# Designing a minibinder against ribonuclease H

An exposed β-strand poses a particular chemical problem: its backbone needs precisely aligned hydrogen-bond partners, while the side chains around it mix greasy and charged surfaces. This site on a bacterial ribonuclease H offered such a strand, flanked by helices.

Target sequence: MEIVEIFTDGSCKGNPGPGGWAVTILNKGEDKPFAIIHGNTLHTTNNRMEMMAVIEALKYIEKNNLRNKKIILHSDSNLVVQTINLGWKRKKNLDLWCQFDSLNSDLSIEYVWVRGHANNRWNEFTDKIALDEAMRAQKESMKKGQVAQNPEPADQQQLF

Starting minibinder, 63 residues: MSRLFREEIDSLTPEEREEAREAAERLEEIRRRGEESGGRTVYNFSPPLTFRQVLYWRYVYRR

Modelled complex:
């Protein structure tokens, strides 16, 4: 049986703050990803970004008909992995857990916790992509703040 | 913690760099379309990319 490996990570500048997430997907043993997914959010939390990476990985599996393969998903989020594997109480982010449950119900995925400093090049790469996305969101947030402070065009100024 | 990534990039041959540059051009086109789609980007590779090609794209091409 072919095995698909997935590496997920989330990052947030502040908590809450601008955040990013990333997913790297490859066939185990090939050391060659066939997919990379990432995104960002201007105002979020680290846990939400970690969960978003997992959710987007599952969406990719469904859309690309990978459900018939053995899938191992790596996350360095102890909360996410243990909530899935050990059934920890879900008190926050219920909207995301609902999406996860809907997607996961038709899949056979092994969820594995990985320390963020493990010597896996794809985990390290995925961490950097998530951080890049958080930084993009941070720059966009700062740019919007600057635009909000700019004066209106002269033809829109009120005269006394 | 990117010292090993830098060493991988520095060791590329001219042929490997050209192959990596060509792969990066395809990735950049995909990234541009993804940005226009609201902040979520999906890259599908066929054929799959090597670690060195991915590093070149991330650290050299994108700057």
């Amino acid at each position: 049986m072919e095995i698909v490996e997935i590496f997920t990570d989330g990052s947030c500048k502040g908590n809450p703050g601008p955040g990013g997430w990333a997913v790297t997907i490859l066939n185990k043993g090939e050391d060659k990803p066939f997919a990379i997914i990432h995104g960002n959010t201007l105002h979020t939390t680290n846990n939400r970004m970690e969960m978003m990476a997992v959710i987007e990985a599952l969406k990719y599996i469904e859309k690309n008909n990978l459900r018939n393969k053995k899938i191992i998903l790596h996350s360095d989020s102890n909360l996410v992995v243990q909530t899935i594997n050990l059934g920890w109480k879900r008190k926050k982010n219920l909207d995301l857990w609902c999406q996860f449950d809907s997607l996961n119900s038709d899949l056979s995925i092994e969820y594995v916790w990985v320390r963020g400093h493990a010597n896996n090049r794809w985990n390290e790469f995925t961490d950097k992509i998530a951080l890049d996305e958080a930084m993009r969101a941070q720059k966009e947030s700062m740019k919007k703040g600057q635009v909000a402070q700019n004066p209106e065009p002269a033809d829109q100024q009120q005269l006394f | 913690m990117s010292r090993l990534f830098r060493e991988e990039i520095d060791s590329l041959t001219p042929e490997e760099r050209e192959e990596a540059r060509e792969a990066a051009e395809r990735l950049e086109e995909i990234r541009r379309r993804g940005e226009e789609s609201g902040g979520r980007t999906v890259y599908n590779f066929s054929p799959p990319l090597t670690f060195r090609q991915v590093l070149y794209w991330r650290y050299v091409y994108r700057r």

The starting binder laid its own strand alongside the target's Phe34 to His38 and set its third helix against the target's Trp122, Phe125 and Asp132. Each trial compared one mutation with the baseline, the best design up to that point. All structures and binding effects here were computed by a prediction model, and none was measured in a laboratory.

## Leu27Tyr

With Leu27Tyr, the binder's predicted affinity held steady. Neither side chain kept up a contact with the target from this spot in the second helix. A few polar contacts disappeared elsewhere, including the salt bridge from binder Glu35 to target Arg136, at no evident net cost. The baseline kept leucine.

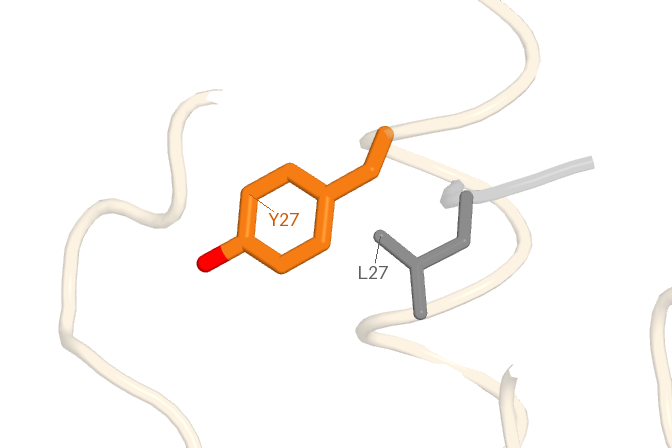
Leu27Tyr, with the old side chain gray and the new one orange; target residues, blue in these close-ups, are too distant to appear here. The close-ups each come from a single predicted structure, whose polar contacts are dashed; the text counts only contacts that most of the models share.

## Leu49Asp

Leu49Asp hurt predicted binding and was discarded. Leu49, in the loop after the binder's strand, had made a backbone hydrogen bond to target Pro33, whereas the variant could not be placed reliably on the target. Aspartate has the same backbone atoms, so its side chain may have unsettled the loop.

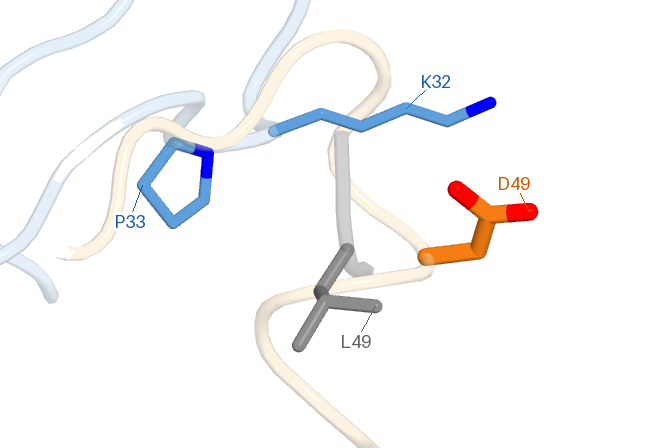
Leu49Asp laid onto the earlier design's pose, with target Lys32 and Pro33.

## Phe45Tyr

The model estimated that Phe45Tyr diminished binding. On the binder's strand, Phe45 had packed against target Pro33, Phe34, Ala35 and Ile36 and made a backbone hydrogen bond to Phe34. Tyrosine left the binding geometry uncertain, perhaps because its hydroxyl was hard to accommodate in these nonpolar surroundings. Phenylalanine stayed.

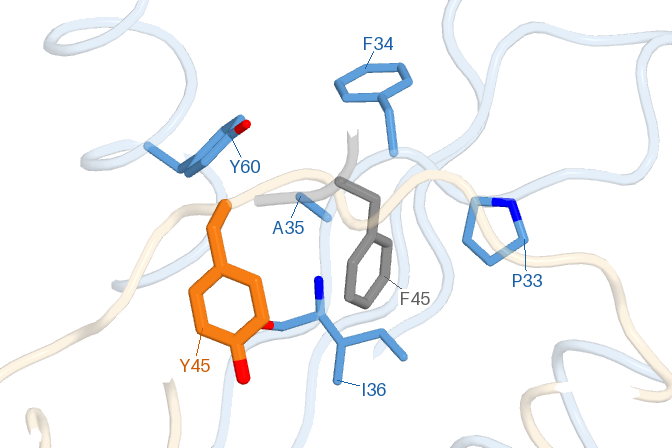
Phe45Tyr laid onto the earlier design's pose, with target Pro33 to Ile36 and Tyr60.

## Val42Glu

In the model, Val42Glu appeared to leave the binder better at binding its target. Valine had packed from the strand against target Ile37 and Tyr60. Glutamate preserved that packing and added a salt bridge to target Lys63, so its carbon stem probably stood in for valine while its charged tip reached a new partner. Near the binder's N-terminus, Ser2 also gained a hydrogen bond to target Glu124, and Phe5 met target Phe125. This variant became the baseline.

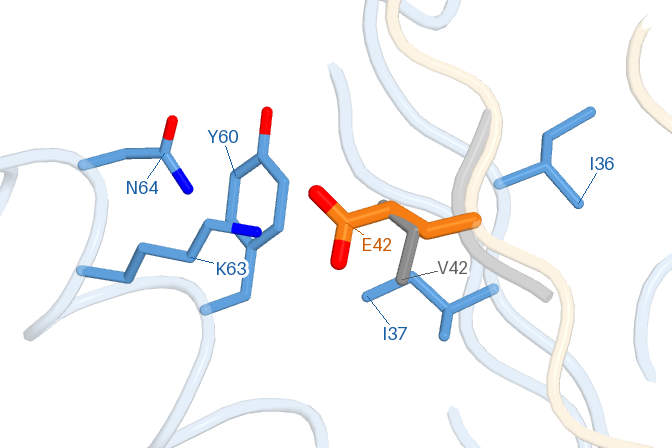
Val42Glu with target Ile36, Ile37, Tyr60, Lys63 and Asn64.

## Val54Phe

In the Val54Phe variant, the predicted interaction was weakened. From the third helix, valine had rested on target Phe125, and the larger ring also reached Pro33, Ile36 and Trp122. But binder Leu49 lost its backbone bond to Pro33, and binder Phe5 lost touch with Phe125. The extra bulk seemed to displace existing contacts, and valine was retained.

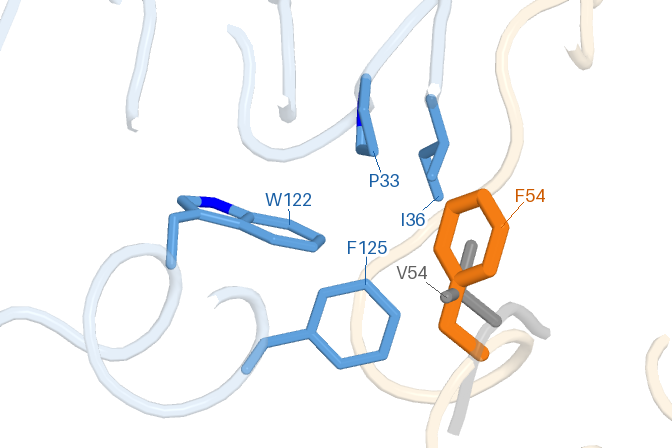
Val54Phe with target Pro33, Ile36, Trp122 and Phe125.

## Leu55Thr

Leu55Thr left the computed affinity about where it was. Leucine had only grazed target Phe125 from the third helix, and threonine made no lasting contact. Packing appeared elsewhere, including binder Trp57 against target Ile129, but brought no clear benefit, so the baseline stood.

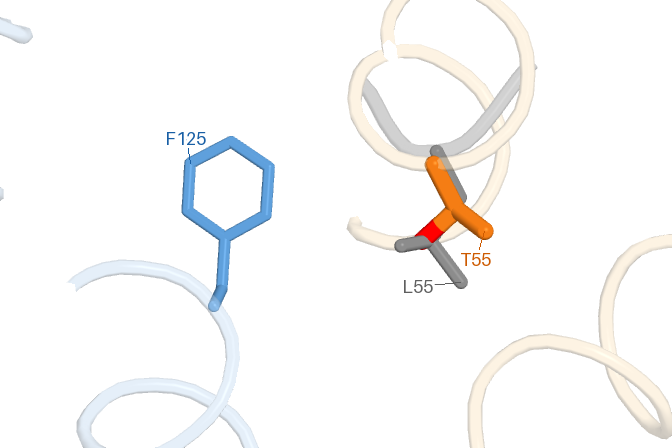
Leu55Thr with target Phe125.

## Leu49Lys

Leu49Lys badly hurt predicted binding and was rejected. As with aspartate, no dependable complex emerged to compare with leucine's backbone bond to target Pro33. Since both charges fared poorly, the likelier explanation was that this loop needed leucine's hydrophobic side chain to hold its shape.

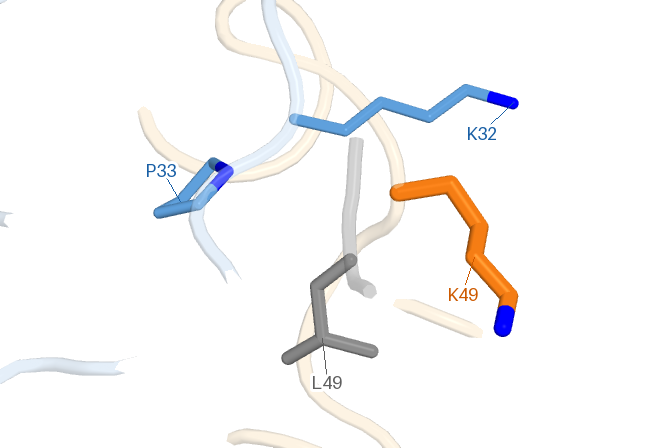
Leu49Lys laid onto the earlier design's pose, with target Lys32 and Pro33.

## Phe51Lys

The model estimated that Phe51Lys sharply diminished binding. Phe51, in the third helix, had packed against target Arg121 and Trp122; with lysine, the model found no convincing arrangement of the pair. Removing an aromatic ring and putting a positive charge near arginine could both have contributed. The mutation was dropped.

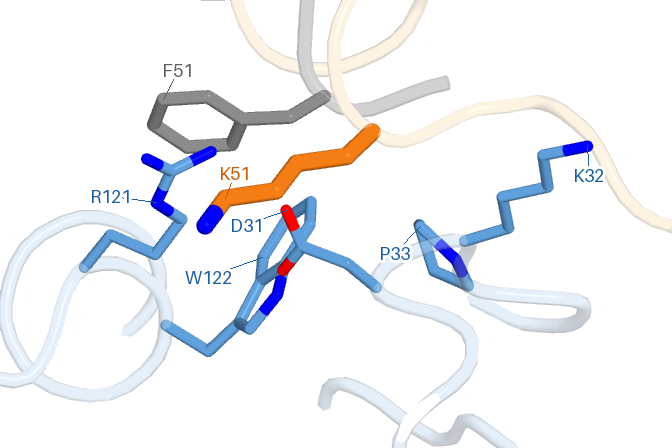
Phe51Lys laid onto the earlier design's pose, with target Asp31, Lys32, Pro33, Arg121 and Trp122.

## Leu4Val

Leu4Val appeared to leave the modelled binder no better or worse at binding. Leucine, in the N-terminal loop, had brushed target Asn119 and Glu124, while the shorter valine held no steady contact. Those touches apparently mattered little, and the baseline was unchanged.

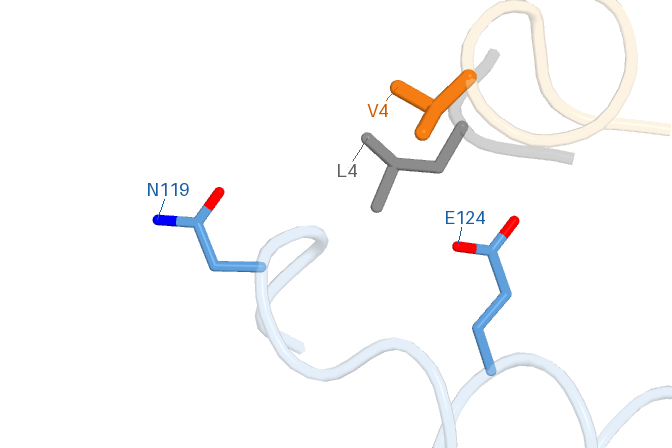
Leu4Val with target Asn119 and Glu124.

## Tyr43Thr

In the Tyr43Thr variant, the computed interaction was weakened. Tyrosine had packed on target Ile36 and His38, hydrogen-bonded to His38, and paired its backbone with Ile36. Threonine kept only the backbone bond, and binder Glu8 lost a salt bridge to target Arg121. Although threonine suits β-strands, it was probably too short to cover this surface, and it was not adopted.

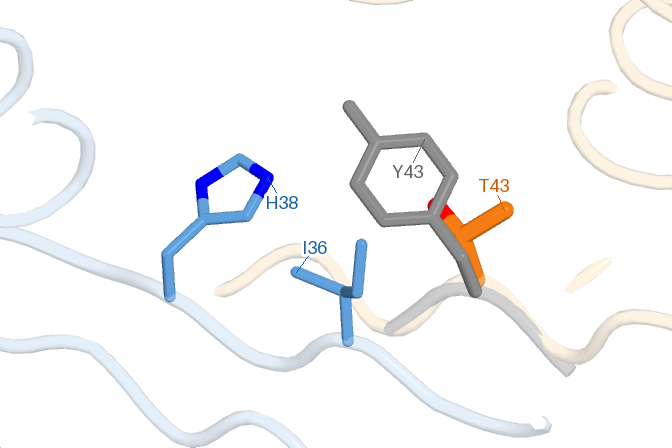
Tyr43Thr with target Ile36 and His38.

## Asn44Trp

With Asn44Trp, predicted affinity fell steeply. Asparagine had reached from the binder's strand to hydrogen-bond with target Tyr60, and the variant had no trustworthy bound structure. A bulky indole may have both broken that bond and crowded the strand pairing. Asparagine remained.

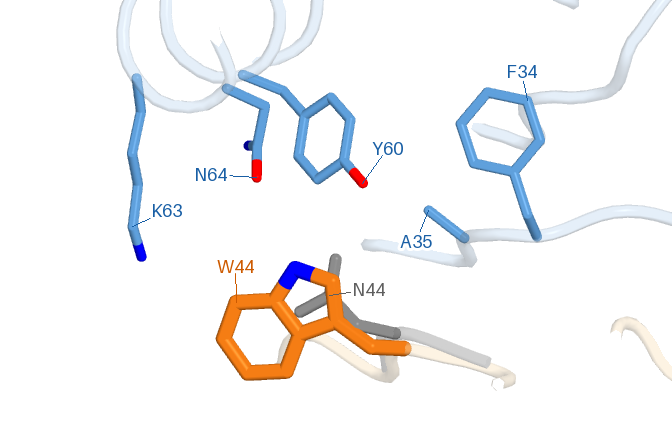
Asn44Trp with target Phe34, Ala35, Tyr60, Lys63 and Asn64.

## Arg58Phe

Arg58Phe helped predicted binding. Arginine had packed from the third helix on target Phe125 and Ile129 and formed a salt bridge with Asp132. Phenylalanine packed against all of these, plus Lys128, while binder Arg62 took up a salt bridge to Asp132. The ring likely suited the nonpolar face of the target helix better, with a neighbour satisfying the charge. The mutation joined Val42Glu in the baseline.

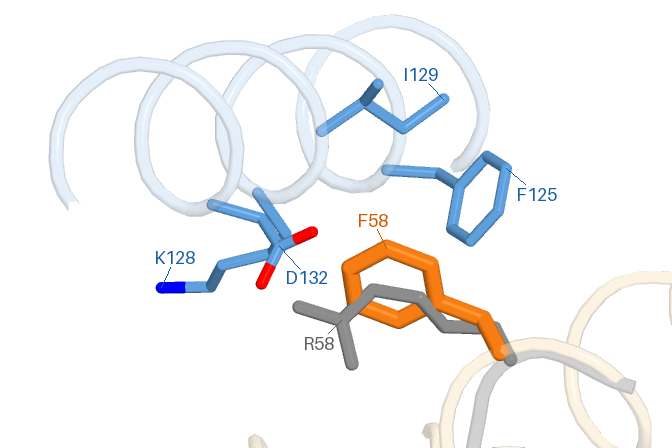
Arg58Phe with target Phe125, Lys128, Ile129 and Asp132.

## Tyr59Phe

The model estimated that Tyr59Phe made little difference to binding. Tyrosine, also in the third helix, had lightly touched target Lys128, and phenylalanine packed on both Lys128 and Phe125. The closer contact brought no clear gain, so tyrosine stayed.

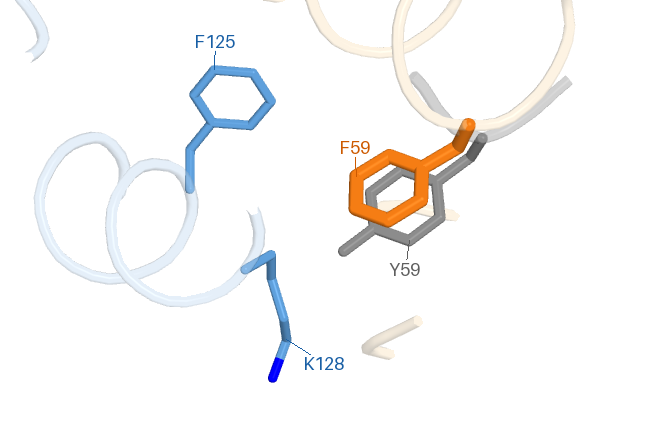
Tyr59Phe with target Phe125 and Lys128.

## Leu55Val

In the model, Leu55Val appeared to leave binding much the same. Leucine now packed on target Phe125, which valine only skimmed. Together with the threonine result, this suggested that position 55 contributed little. The baseline did not change.

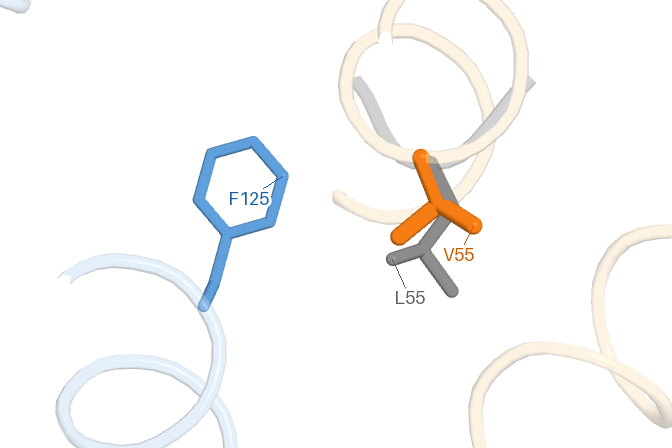
Leu55Val with target Phe125.

## Tyr43Met

In the Tyr43Met variant, the predicted interaction was greatly strengthened. Methionine gave up tyrosine's contacts with target His38 but kept the backbone bond to Ile36 and, unlike threonine, the packing against it. Binder Arg31 now packed on His38, and binder Arg62 gained a salt bridge to target Glu133 and a backbone hydrogen bond to Arg136, although Leu55 lost its packing on Phe125. A flexible hydrophobic chain may have covered Ile36 while letting the rest of the binder settle more closely. This became the new baseline.

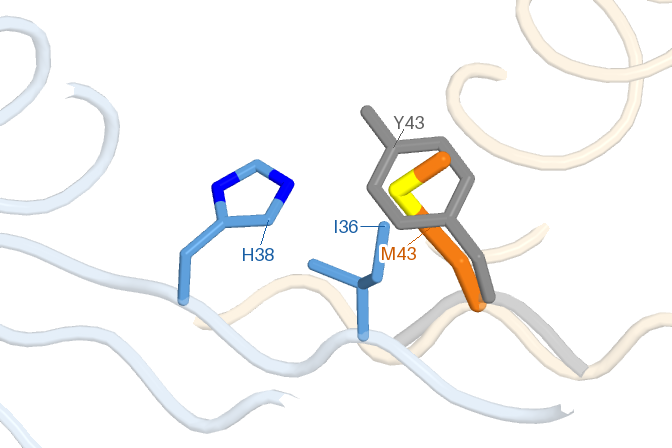
Tyr43Met with target Ile36 and His38.

## Arg62Ile

With Arg62Ile, predicted affinity fell. At the end of the third helix, arginine had formed salt bridges with target Asp132 and Glu133, and had packed and hydrogen-bonded with Arg136 despite their like charges. Isoleucine merely packed on Asp132, which binder Phe58 no longer did. New contacts elsewhere apparently could not make up for leaving the acidic pair without its partner, so arginine was kept.

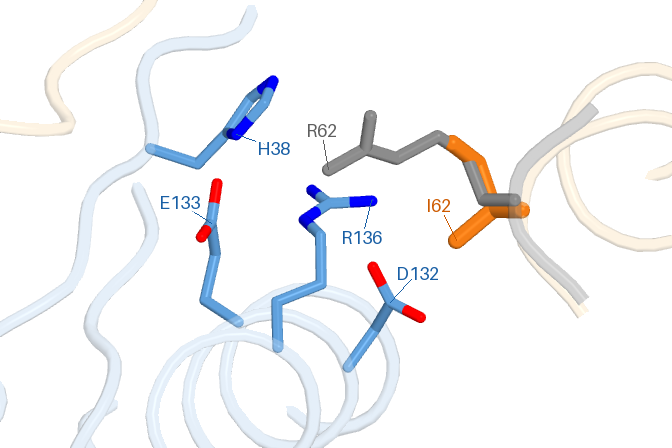
Arg62Ile with target His38, Asp132, Glu133 and Arg136.

## Phe45Met

Phe45Met neither helped nor hurt predicted binding and was not carried forward. Methionine reproduced the packing on target Pro33 through Ile36 and the backbone bond to Phe34. Binder Met43 and Trp57 gained packing, while binder Gly39 lost a backbone bond to target Asn40. Set beside the tyrosine result, this suggested that a nonpolar side chain mattered more here than an aromatic one.

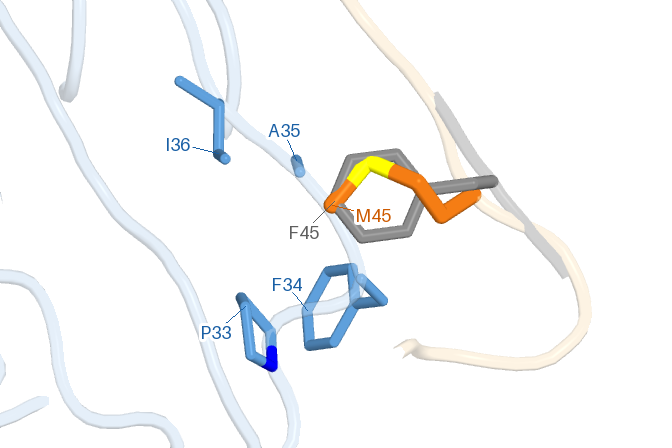
Phe45Met with target Pro33, Phe34, Ala35 and Ile36.

## Arg40Gln

The model estimated that Arg40Gln diminished binding. Near the start of the binder's strand, arginine had packed on target Trp21 and Glu56 and formed a salt bridge with the latter. Glutamine still met Trp21 but offered Glu56 only a neutral hydrogen bond, and binder Gly39 lost its backbone bond to target Asn40. The charge probably helped secure this end of the strand, and Arg40 was retained.

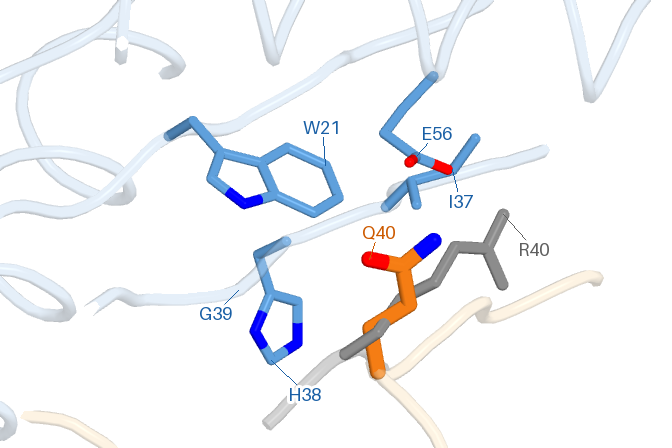
Arg40Gln with target Trp21, Ile37, His38, Gly39 and Glu56.

## What this target wants from a binder

The best design carried Val42Glu + Tyr43Met + Arg58Phe. It was predicted to bind far better than the starting binder, and the model was confident in its interface.

Final sequence: MSRLFREEIDSLTPEEREEAREAAERLEEIRRRGEESGGRTEMNFSPPLTFRQVLYWFYVYRR

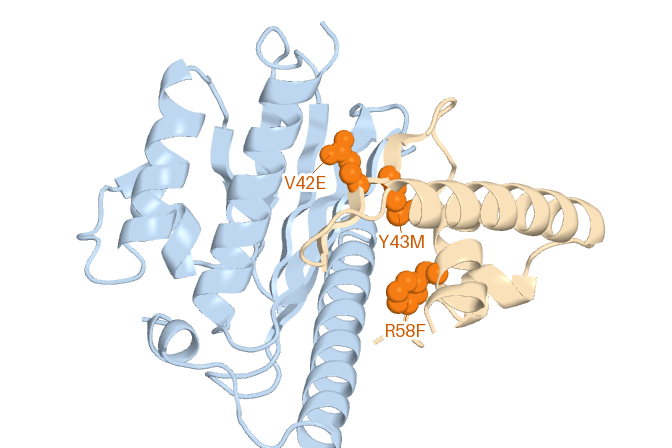
The final complex, with the target pale blue, the binder pale orange and the side chains that differ from the start as orange spheres.

The predictions favored a binder strand paired backbone to backbone with the target between Phe34 and Asn40. Along it, they favored arginine at binder position 40 for target Glu56, glutamate at 42 for Lys63, methionine at 43 over Ile36, and asparagine at 44 for Tyr60. Position 45 accepted phenylalanine or methionine, and the following loop did best with leucine at 49.

On the binder's third helix, the model preferred hydrophobic side chains of the right size: Phe51 against target Trp122, a compact Val54, and Phe58 across Phe125 and Ile129. Beyond them, it favored positively charged Arg62 facing target Asp132 and Glu133. Binder positions 4, 27, 55 and 59 tolerated the substitutions tried.

The changes to avoid, by these predictions, were a charge at 49 or lysine at 51, large rings at 44 or 54, tyrosine's hydroxyl at 45, a short side chain at 43, and loss of the positive charge at 40 or 62.